# A nanobody against an NTF2 fold immunity protein

The target is an NTF2 fold immunity protein from the Chryseobacterium group.

Target sequence: MKIYLFFLLIVLSCNKKEEVSKYNYQNLSGQEKSQKAIEIAEEKFNEVYGKETMAKEQPLKAKKINDSVWFVSGTFNSKGFGGVAFGEVDVKNQRVIKYSHGE

Starting nanobody, numbered sequentially along the chain: QVQLVETGGGLVQAGGSLRLSCAASGNNIGTSTMGWFRQAPGKQRELVAAIQPYIPPYYADSVKGRFTISRDNTKGSVYLQMNSLKPEDTAVYYCAASRSVSPGTKIIYWGRGTQVTVSS

Predicted complex (target, then binder):
């Protein structure tokens, strides 16, 4: 009797420990904001252009435009010569403002 | 069709400079991605520099700080300024242009190449 209750409690406790961290823009460092811009842009670029295309344009690089907006672009390489994805990311509001892909 | 013609190659002493030009025959290629590749004897062709609208130019690590790519958007011409040349920069240099044909499909156009020889 007690052994079965003990195993049930262990299983239940293992399943309940995930808590999503709150997004606090004000506490992000410049490097953390830059990396967040890349993550937000990458999700959009994968959705629009596909993961296979975007794998050829890695890594993504971010450059600050102003306090809340970063420019994110892909990397040229000889195997994927041609245009790369680029866009502007509002890191404060966690959205892509605009995006395109070069020819 | 797009045709690319490279000029400006030649023989130069180490430490010298050359400026390559790529003239494009074709309408309105200023929106294309353009670049310079090079191929030394017995080696694979490698990307040296690339330029696309709205993003910073790309440079291979071996040429950063020495080479500068630029574009005349009105002419659709592309240039490679090569400074502080080294014997290892000796190669045939090719201009390349990319055009989208349809979603997910691109054509790469190649010039015939211009020889750059850097002597010690």
């Amino acid at each position: 009797m007690k052994i079965y209750l003990f195993f049930l409690l262990i299983v239940l406790s293992c399943n309940k420990k995930e808590e999503v961290s709150k997004y606090n823009y004000q506490n992000l460092s410049g490097q953390e904001k830059s990396q967040k811009a890349i993550e937000i842009a990458e999700e959009k670029f994968n959705e629009v252009y596909g993961k296979e295309t975007m794998a050829k344009e890695q890594p993504l690089k971010a450059k600050k435009i102003n306090d809340s907006v970063w420019f994110v672009s892909g990397t040229f390489n000889s195997k994927g010569f041609g245009g790369v994805a680029f866009g502007e990311v509002d890191v404060k509001n966690q959205r892509v403002i605009k995006y395109s892909h070069g020819e | 069709q797009v045709q690319l013609v490279e000029t400006g190659g030649g023989l130069v002493q180490a430490g010298g400079s050359l400026r390559l030009s790529c003239a494009a025959s074709g309408n309105n290629i200023g929106t294309s991605t353009m670049g310079w590749f090079r191929q030394a004897p017995g080696k694979q062709r490698e990307l040296v520099a690339a330029i696309q609208p709205y993003i910073p130019p790309y440079y291979a690590d071996s040429v950063k700080g020495r080479f500068t790519i630029s574009r005349d958007n009105t002419k659709g011409s592309v240039y490679l300024q090569m400074n502080s040349l080294k014997p290892e920069d000796t190669a045939v240099y090719y201009c390349a242009a990319s055009r989208s044909v349809s979603p997910g499909t691109k054509i790469i156009y190649w010039g015939r190449g211009t020889q750059v020889t850097v002597s010690s």

All structures and binding outcomes here are predictions from modelled interfaces, and none has been measured.

## CDR1 and CDR2 at the target's Phe76 loop

Applied to the starting nanobody, T33H is predicted to be detrimental to binding. Thr33, in CDR1, rests against the target's Phe76, Phe81 and Gly82 and hydrogen-bonds to the backbone of Gly83. The histidine variant cannot be placed reliably, so its contacts are unknown, but an imidazole is plausibly too bulky so close to the target's main chain. The starting design remains the current lead.

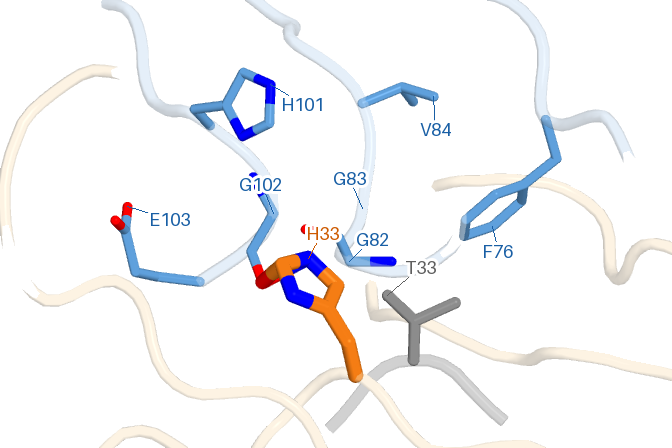
T33H near the target's Phe76, Gly82 and Gly83, with the old side chain in gray, the new one in orange and target residues in blue. These views use one predicted model apiece and draw its polar contacts as dashes; the text follows the consensus of the predictions, so the two can differ.

With Q52P, in CDR2, predicted binding is greatly enhanced. Gln52 touches the target's Phe76 and Gly102 and hydrogen-bonds to the backbone of Val84, whereas proline keeps only Phe76. Around it, the binder's Thr31 gains a main-chain hydrogen bond with the target's Glu103, Thr33 gains one to the Gly82 backbone, and Ala50 reaches Phe81. Thr33 and Ile55 let go of Phe76, and Ile55 also leaves Phe71. A compact, nonpolar residue probably lets the neighbouring loops settle better, which outweighs the lost hydrogen bond. This variant becomes the current lead.

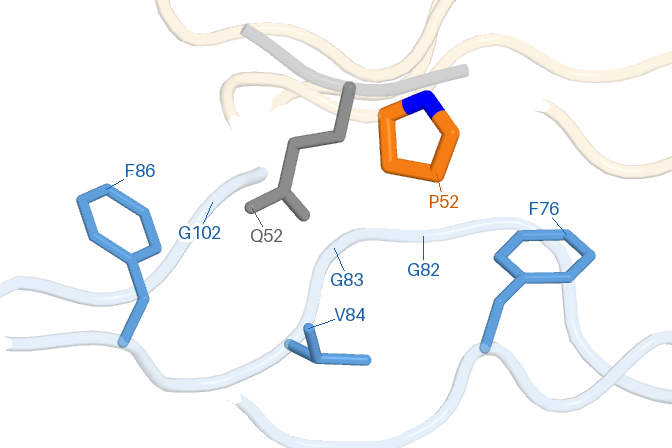
Q52P with the target's Phe76, Val84 and Gly102.

## CDR3 and the flank of CDR2

Given K106W, in CDR3, modelled binding drops steeply. In the current lead, Lys106 hydrogen-bonds to the backbone of the target's Phe81. Tryptophan lies against Gly82 instead, while the binder's Thr33 loses Gly82 and Ser100 loses its backbone hydrogen bond to Glu103. The large indole seems to crowd this glycine-rich turn at its neighbours' expense, and lysine stays.

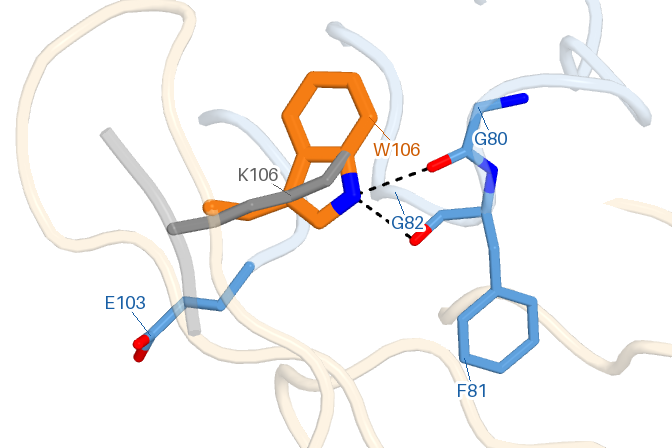
K106W beside the target's Gly80, Phe81 and Gly82.

The CDR2 replacement Y58I sharply reduces predicted binding. Tyr58 covers both Phe76 and Ser78 of the target, and isoleucine reaches only Phe76. The binder's Ile55 picks up Phe71 and Phe86, but that does not compensate. A short, branched side chain is probably a poor substitute for a broad, flat ring on this loop.

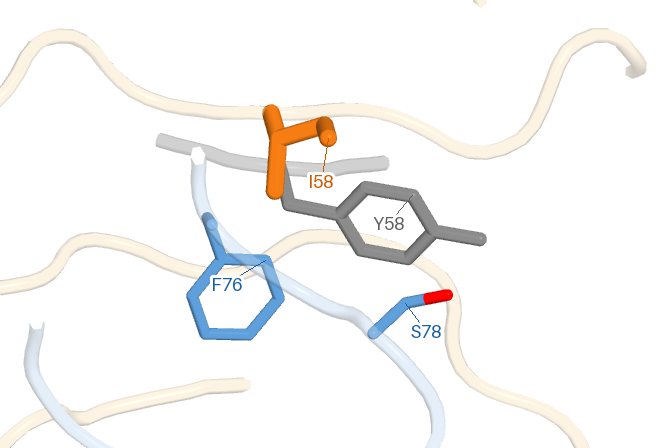
Y58I with the target's Phe76 and Ser78.

The pair Y58L/S100N is expected to be highly detrimental. Leucine keeps the tyrosine's contacts with Phe76 and Ser78, and Asn100 in CDR3 keeps the serine's packing and backbone hydrogen bond with the target's Glu103. Phe76 gains the binder's Thr33 and loses the framework residue Leu47. These small shifts hardly explain the loss, and it cannot be assigned to either replacement. Neither is kept.

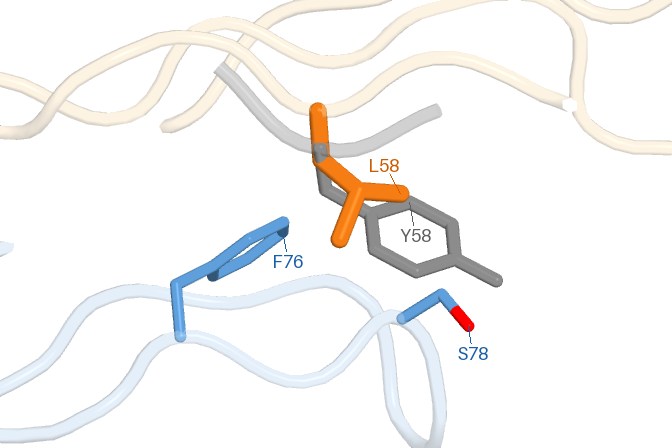
Y58L with the target's Phe76 and Ser78.

For R99D, in CDR3, computed binding is much diminished. Arg99 forms a salt bridge with the target's Glu103, and the aspartate variant has no dependable docked position. Reversing the charge removes that attraction and would put like charges close together, which is the likely cause.

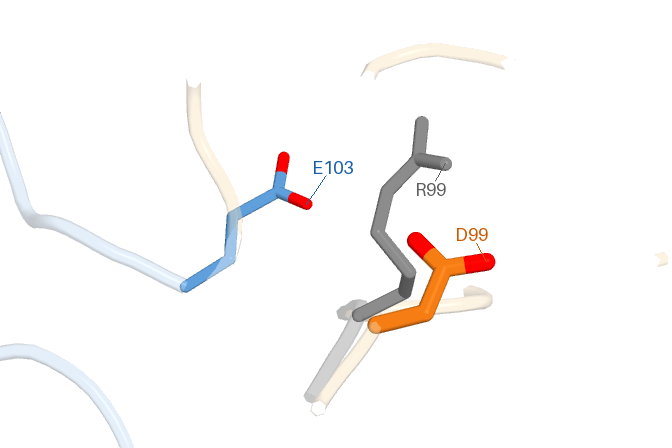
R99D and the target's Glu103.

Predicted binding falls a long way with Y58S. The tyrosine ring that lies across the target's Phe76 and Ser78 is gone, and the model no longer settles on a convincing complex. Serine retains a hydroxyl but very little surface, suggesting that a hydroxyl alone cannot do the tyrosine's job.

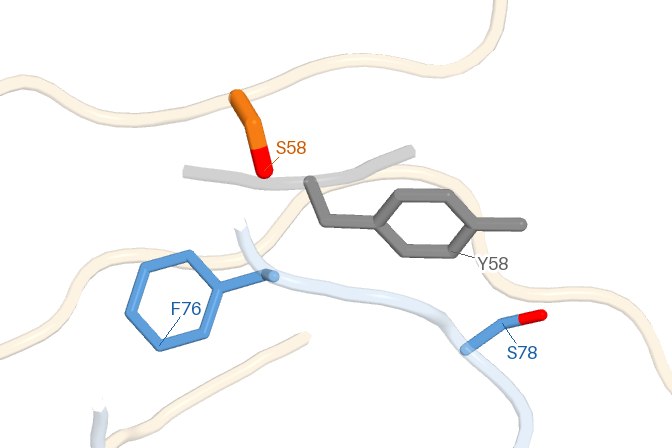
Y58S beside the target's Phe76 and Ser78.

Together, I55G/A97S severely weaken modelled binding. In the current lead, Ile55 of CDR2 leans on the target's Val84, while Ala97 of CDR3 only grazes Phe81. The variant's placement is too uncertain to read contacts from. Glycine removes a hydrophobic side chain and may loosen CDR2, and serine adds polarity near an aromatic ring, but their effects cannot be separated.

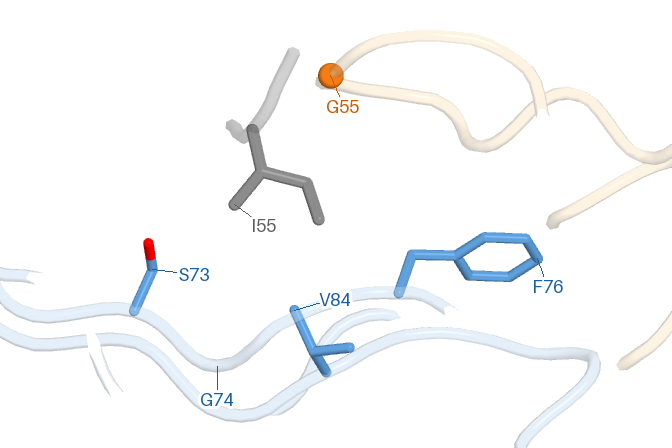
I55G with the target's Gly74, Phe76 and Val84.

Y58E is predicted to be very unfavourable for binding. Glutamate still touches the target's Phe76 but gives up the tyrosine's contact with Ser78, and the binder's Thr33 loses its hydrogen bond to the Gly82 backbone. The absent ring is again the simplest explanation, perhaps compounded by the cost of bringing a carboxylate against a phenylalanine.

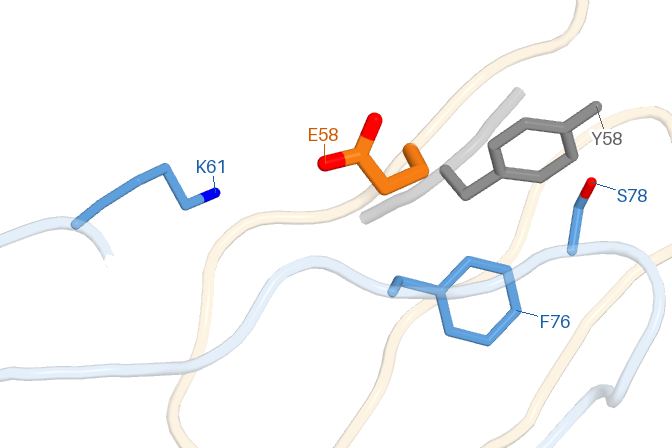
Y58E with the target's Lys61, Phe76 and Ser78.

With the CDR3 pair S98R/K106E, expected binding is heavily diminished. Ser98 sits against the target's Phe81 and hydrogen-bonds to the backbones of Phe81 and Glu103, and Lys106 also bonds to the Phe81 backbone. No trustworthy arrangement emerges for the variant. Arginine may not fit the serine's space, and glutamate cannot donate a hydrogen bond as lysine does, so either could be responsible. The Q52P design is still the current lead.

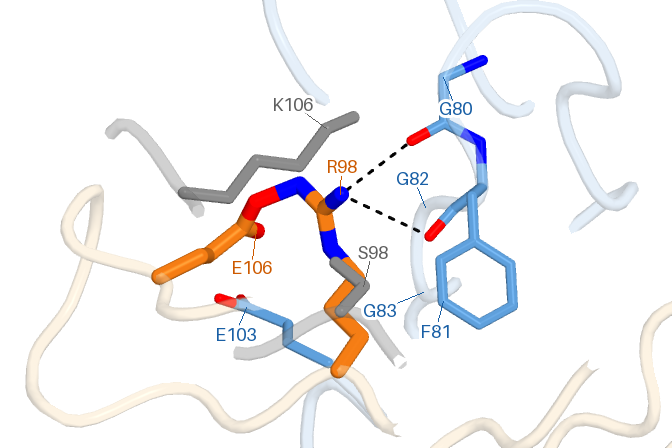
S98R/K106E with the target's Phe81, Gly82 and Glu103.

## The target's strands, loops and Glu103

Given Y54P/K106H, predicted binding rises. In CDR2, Tyr54 touches the target's Phe86, whereas proline meets both Phe86 and Phe71, which lie on strands. In CDR3, histidine trades the lysine's hydrogen bond to Phe81 for packing against Gly82. The binder's Ile55 regains Phe76, while Thr33 loses its packing and hydrogen bond with Gly82, and Pro53 loses Gly102.

Proline may nestle better between the phenylalanines, and histidine may be small enough for a site where tryptophan fares badly. Neither is tested alone, so the gain belongs to the pair, and both enter the current lead.

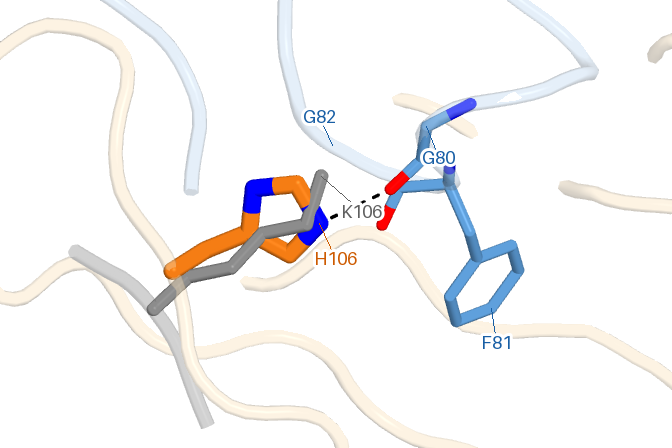
K106H beside the target's Gly80, Phe81 and Gly82.

Y58M cuts computed binding substantially. Methionine touches the target's Phe76 and Asn77, where tyrosine touches Phe76 and Ser78. The binder's Leu47 and Ile55 both lose Phe76, although Thr33 gains it. Even a long hydrophobic side chain falls short, which suggests that the ring's shape and rigidity matter.

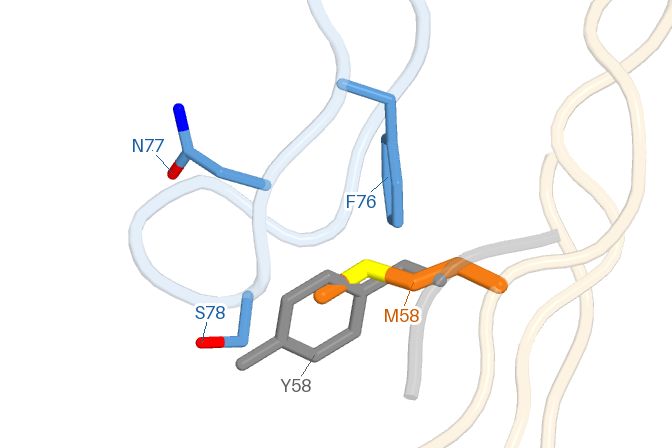
Y58M with the target's Phe76, Asn77 and Ser78.

Applied to the current lead, R99N is predicted to be detrimental. The arginine's salt bridge to the target's Glu103 gives way to a glancing contact, and a regained contact between the binder's Thr33 and the target's Gly82 does not make up for it. Since a neutral amide also loses ground, the positive charge and reach of arginine appear useful in themselves.

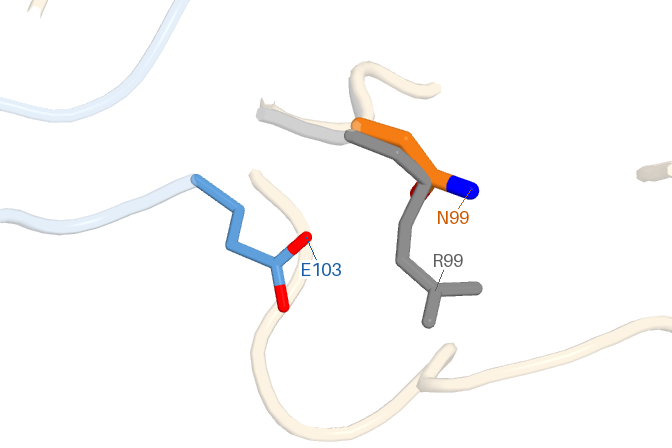
R99N and the target's Glu103.

With P52V, modelled binding is enhanced. Valine, like proline, rests against the target's Phe76, so the contact changes lie elsewhere. The binder's Thr33 regains Phe76 and moves its hydrogen bond from the backbone of Gly83 to that of Gly82, while Ala50 loses Phe81. The position seems to favour a small hydrophobic residue without needing proline's backbone constraint, although the contacts do not clearly show why valine does better. This variant is now the current lead.

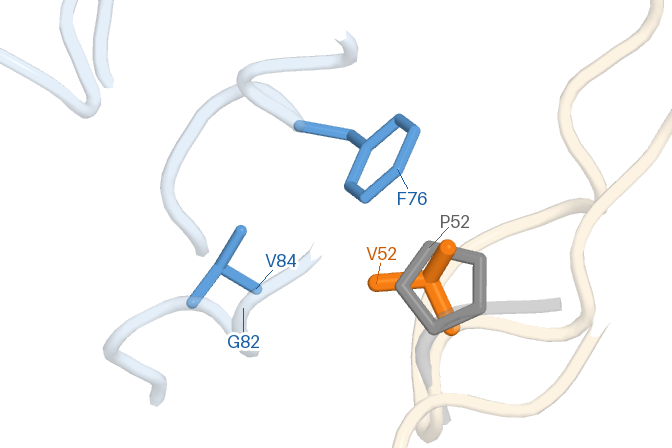
P52V with the target's Phe76, Gly82 and Val84.

## The CDR loops around Phe76 and Phe81

Predicted binding drops sharply with T33I/I55V. Thr33 lies against the target's Phe76 and Phe81 and hydrogen-bonds to the Gly82 backbone, while Ile55 contacts Phe76 and Val84. The variant cannot be docked with confidence. Isoleucine lacks the threonine's hydroxyl and is larger, and valine shortens the reach at position 55. The result fits the earlier loss with T33H, but does not isolate either replacement.

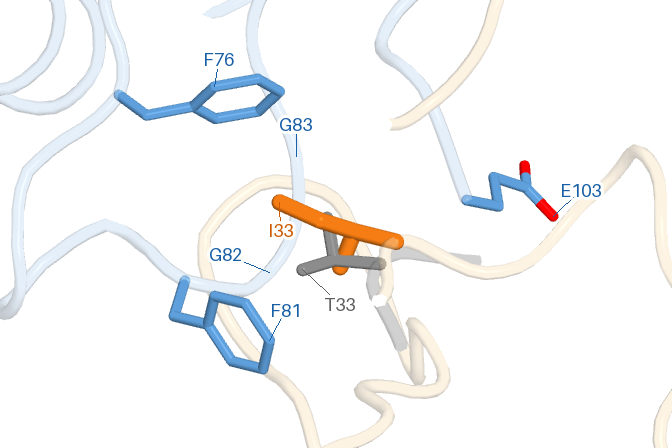
T33I with the target's Phe76, Phe81 and Gly82.

P56E leaves expected binding essentially unaltered. Neither proline nor glutamate at this CDR2 position makes a lasting contact with the target, which probably explains why a new charge is tolerated. The current lead keeps its proline.

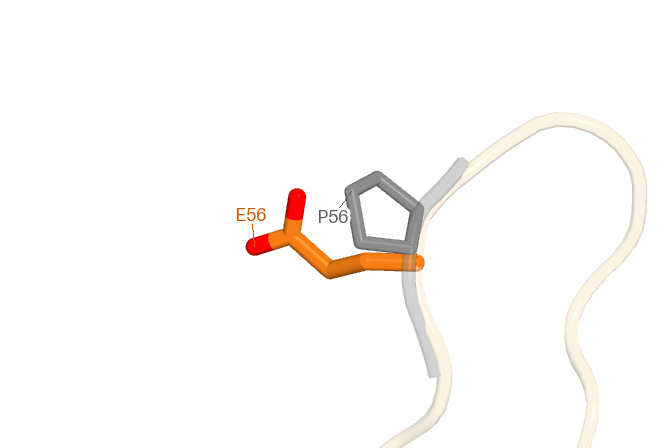
P56E, with no target residue close enough to be drawn.

The CDR3 pair S98F/G104S is predicted to be strongly detrimental. Ser98 fits against the target's Phe81 and hydrogen-bonds to the Glu103 backbone, while Gly104 just brushes Thr53 on a target helix. The model finds no secure placement for the variant. Phenylalanine adds bulk and removes the hydroxyl, and replacing glycine may restrict the loop. Both variants that enlarge Ser98 fare badly, though each carries a second replacement.

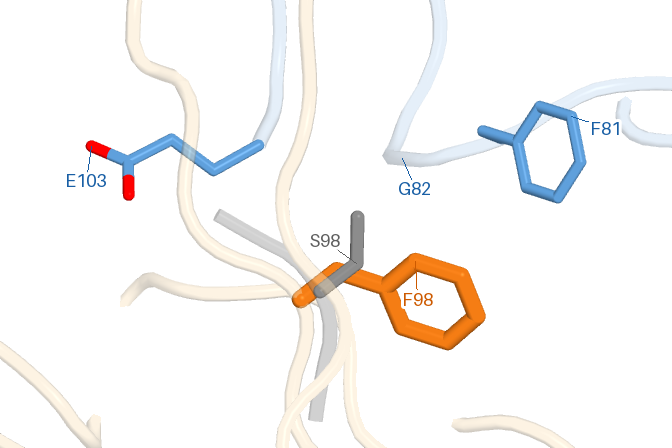
S98F with the target's Phe81, Gly82 and Glu103.

## The complex and what the target favours

The best design overall carries Q52V/Y54P/K106H. It is predicted to bind far better than the starting nanobody, and its interface is modelled with confidence.

Final sequence: QVQLVETGGGLVQAGGSLRLSCAASGNNIGTSTMGWFRQAPGKQRELVAAIVPPIPPYYADSVKGRFTISRDNTKGSVYLQMNSLKPEDTAVYYCAASRSVSPGTHIIYWGRGTQVTVSS

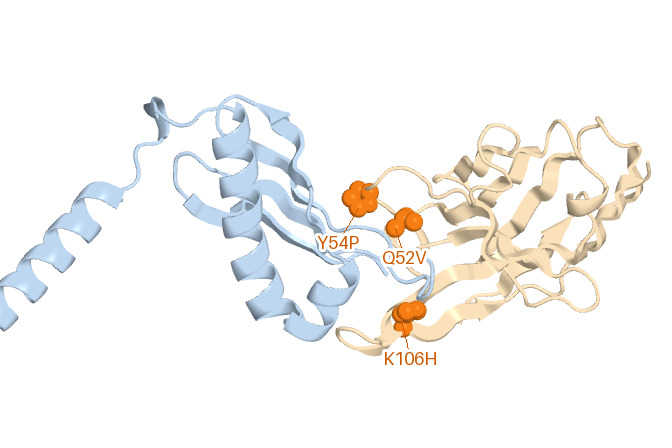
The whole final complex, with the target in pale blue, the binder in pale orange and the side chains that differ from the start as orange spheres.

The predictions favour a binder that surrounds the target's Phe76 and Phe81 with closely fitting, mostly nonpolar side chains. The binder's Thr33, Leu47, Ala50, Val52, Ile55 and Tyr58 gather around Phe76, while Thr33, Phe37, Leu47, Ala96, Ser98 and Ile108 enclose Phe81. Position 52 does best small and hydrophobic, and position 58 does best as tyrosine, apparently for its ring. Pro54, against the target's Phe71 and Phe86, and His106, which touches Gly82 and in the final model hydrogen-bonds to the Gly80 backbone, are favoured as a pair.

The polar contacts call for small hydroxyl-bearing residues at binder positions 33 and 98, bonding to the target's backbone, and for arginine at 99, pairing with Glu103. The binder's Thr31 and Ser100 also hydrogen-bond to that glutamate. The predictions argue against a non-aromatic residue at 58, an acidic or neutral replacement for Arg99, and large rings at 33 or 106. More tentatively, they argue against enlarging Ser98 or trimming Ile55.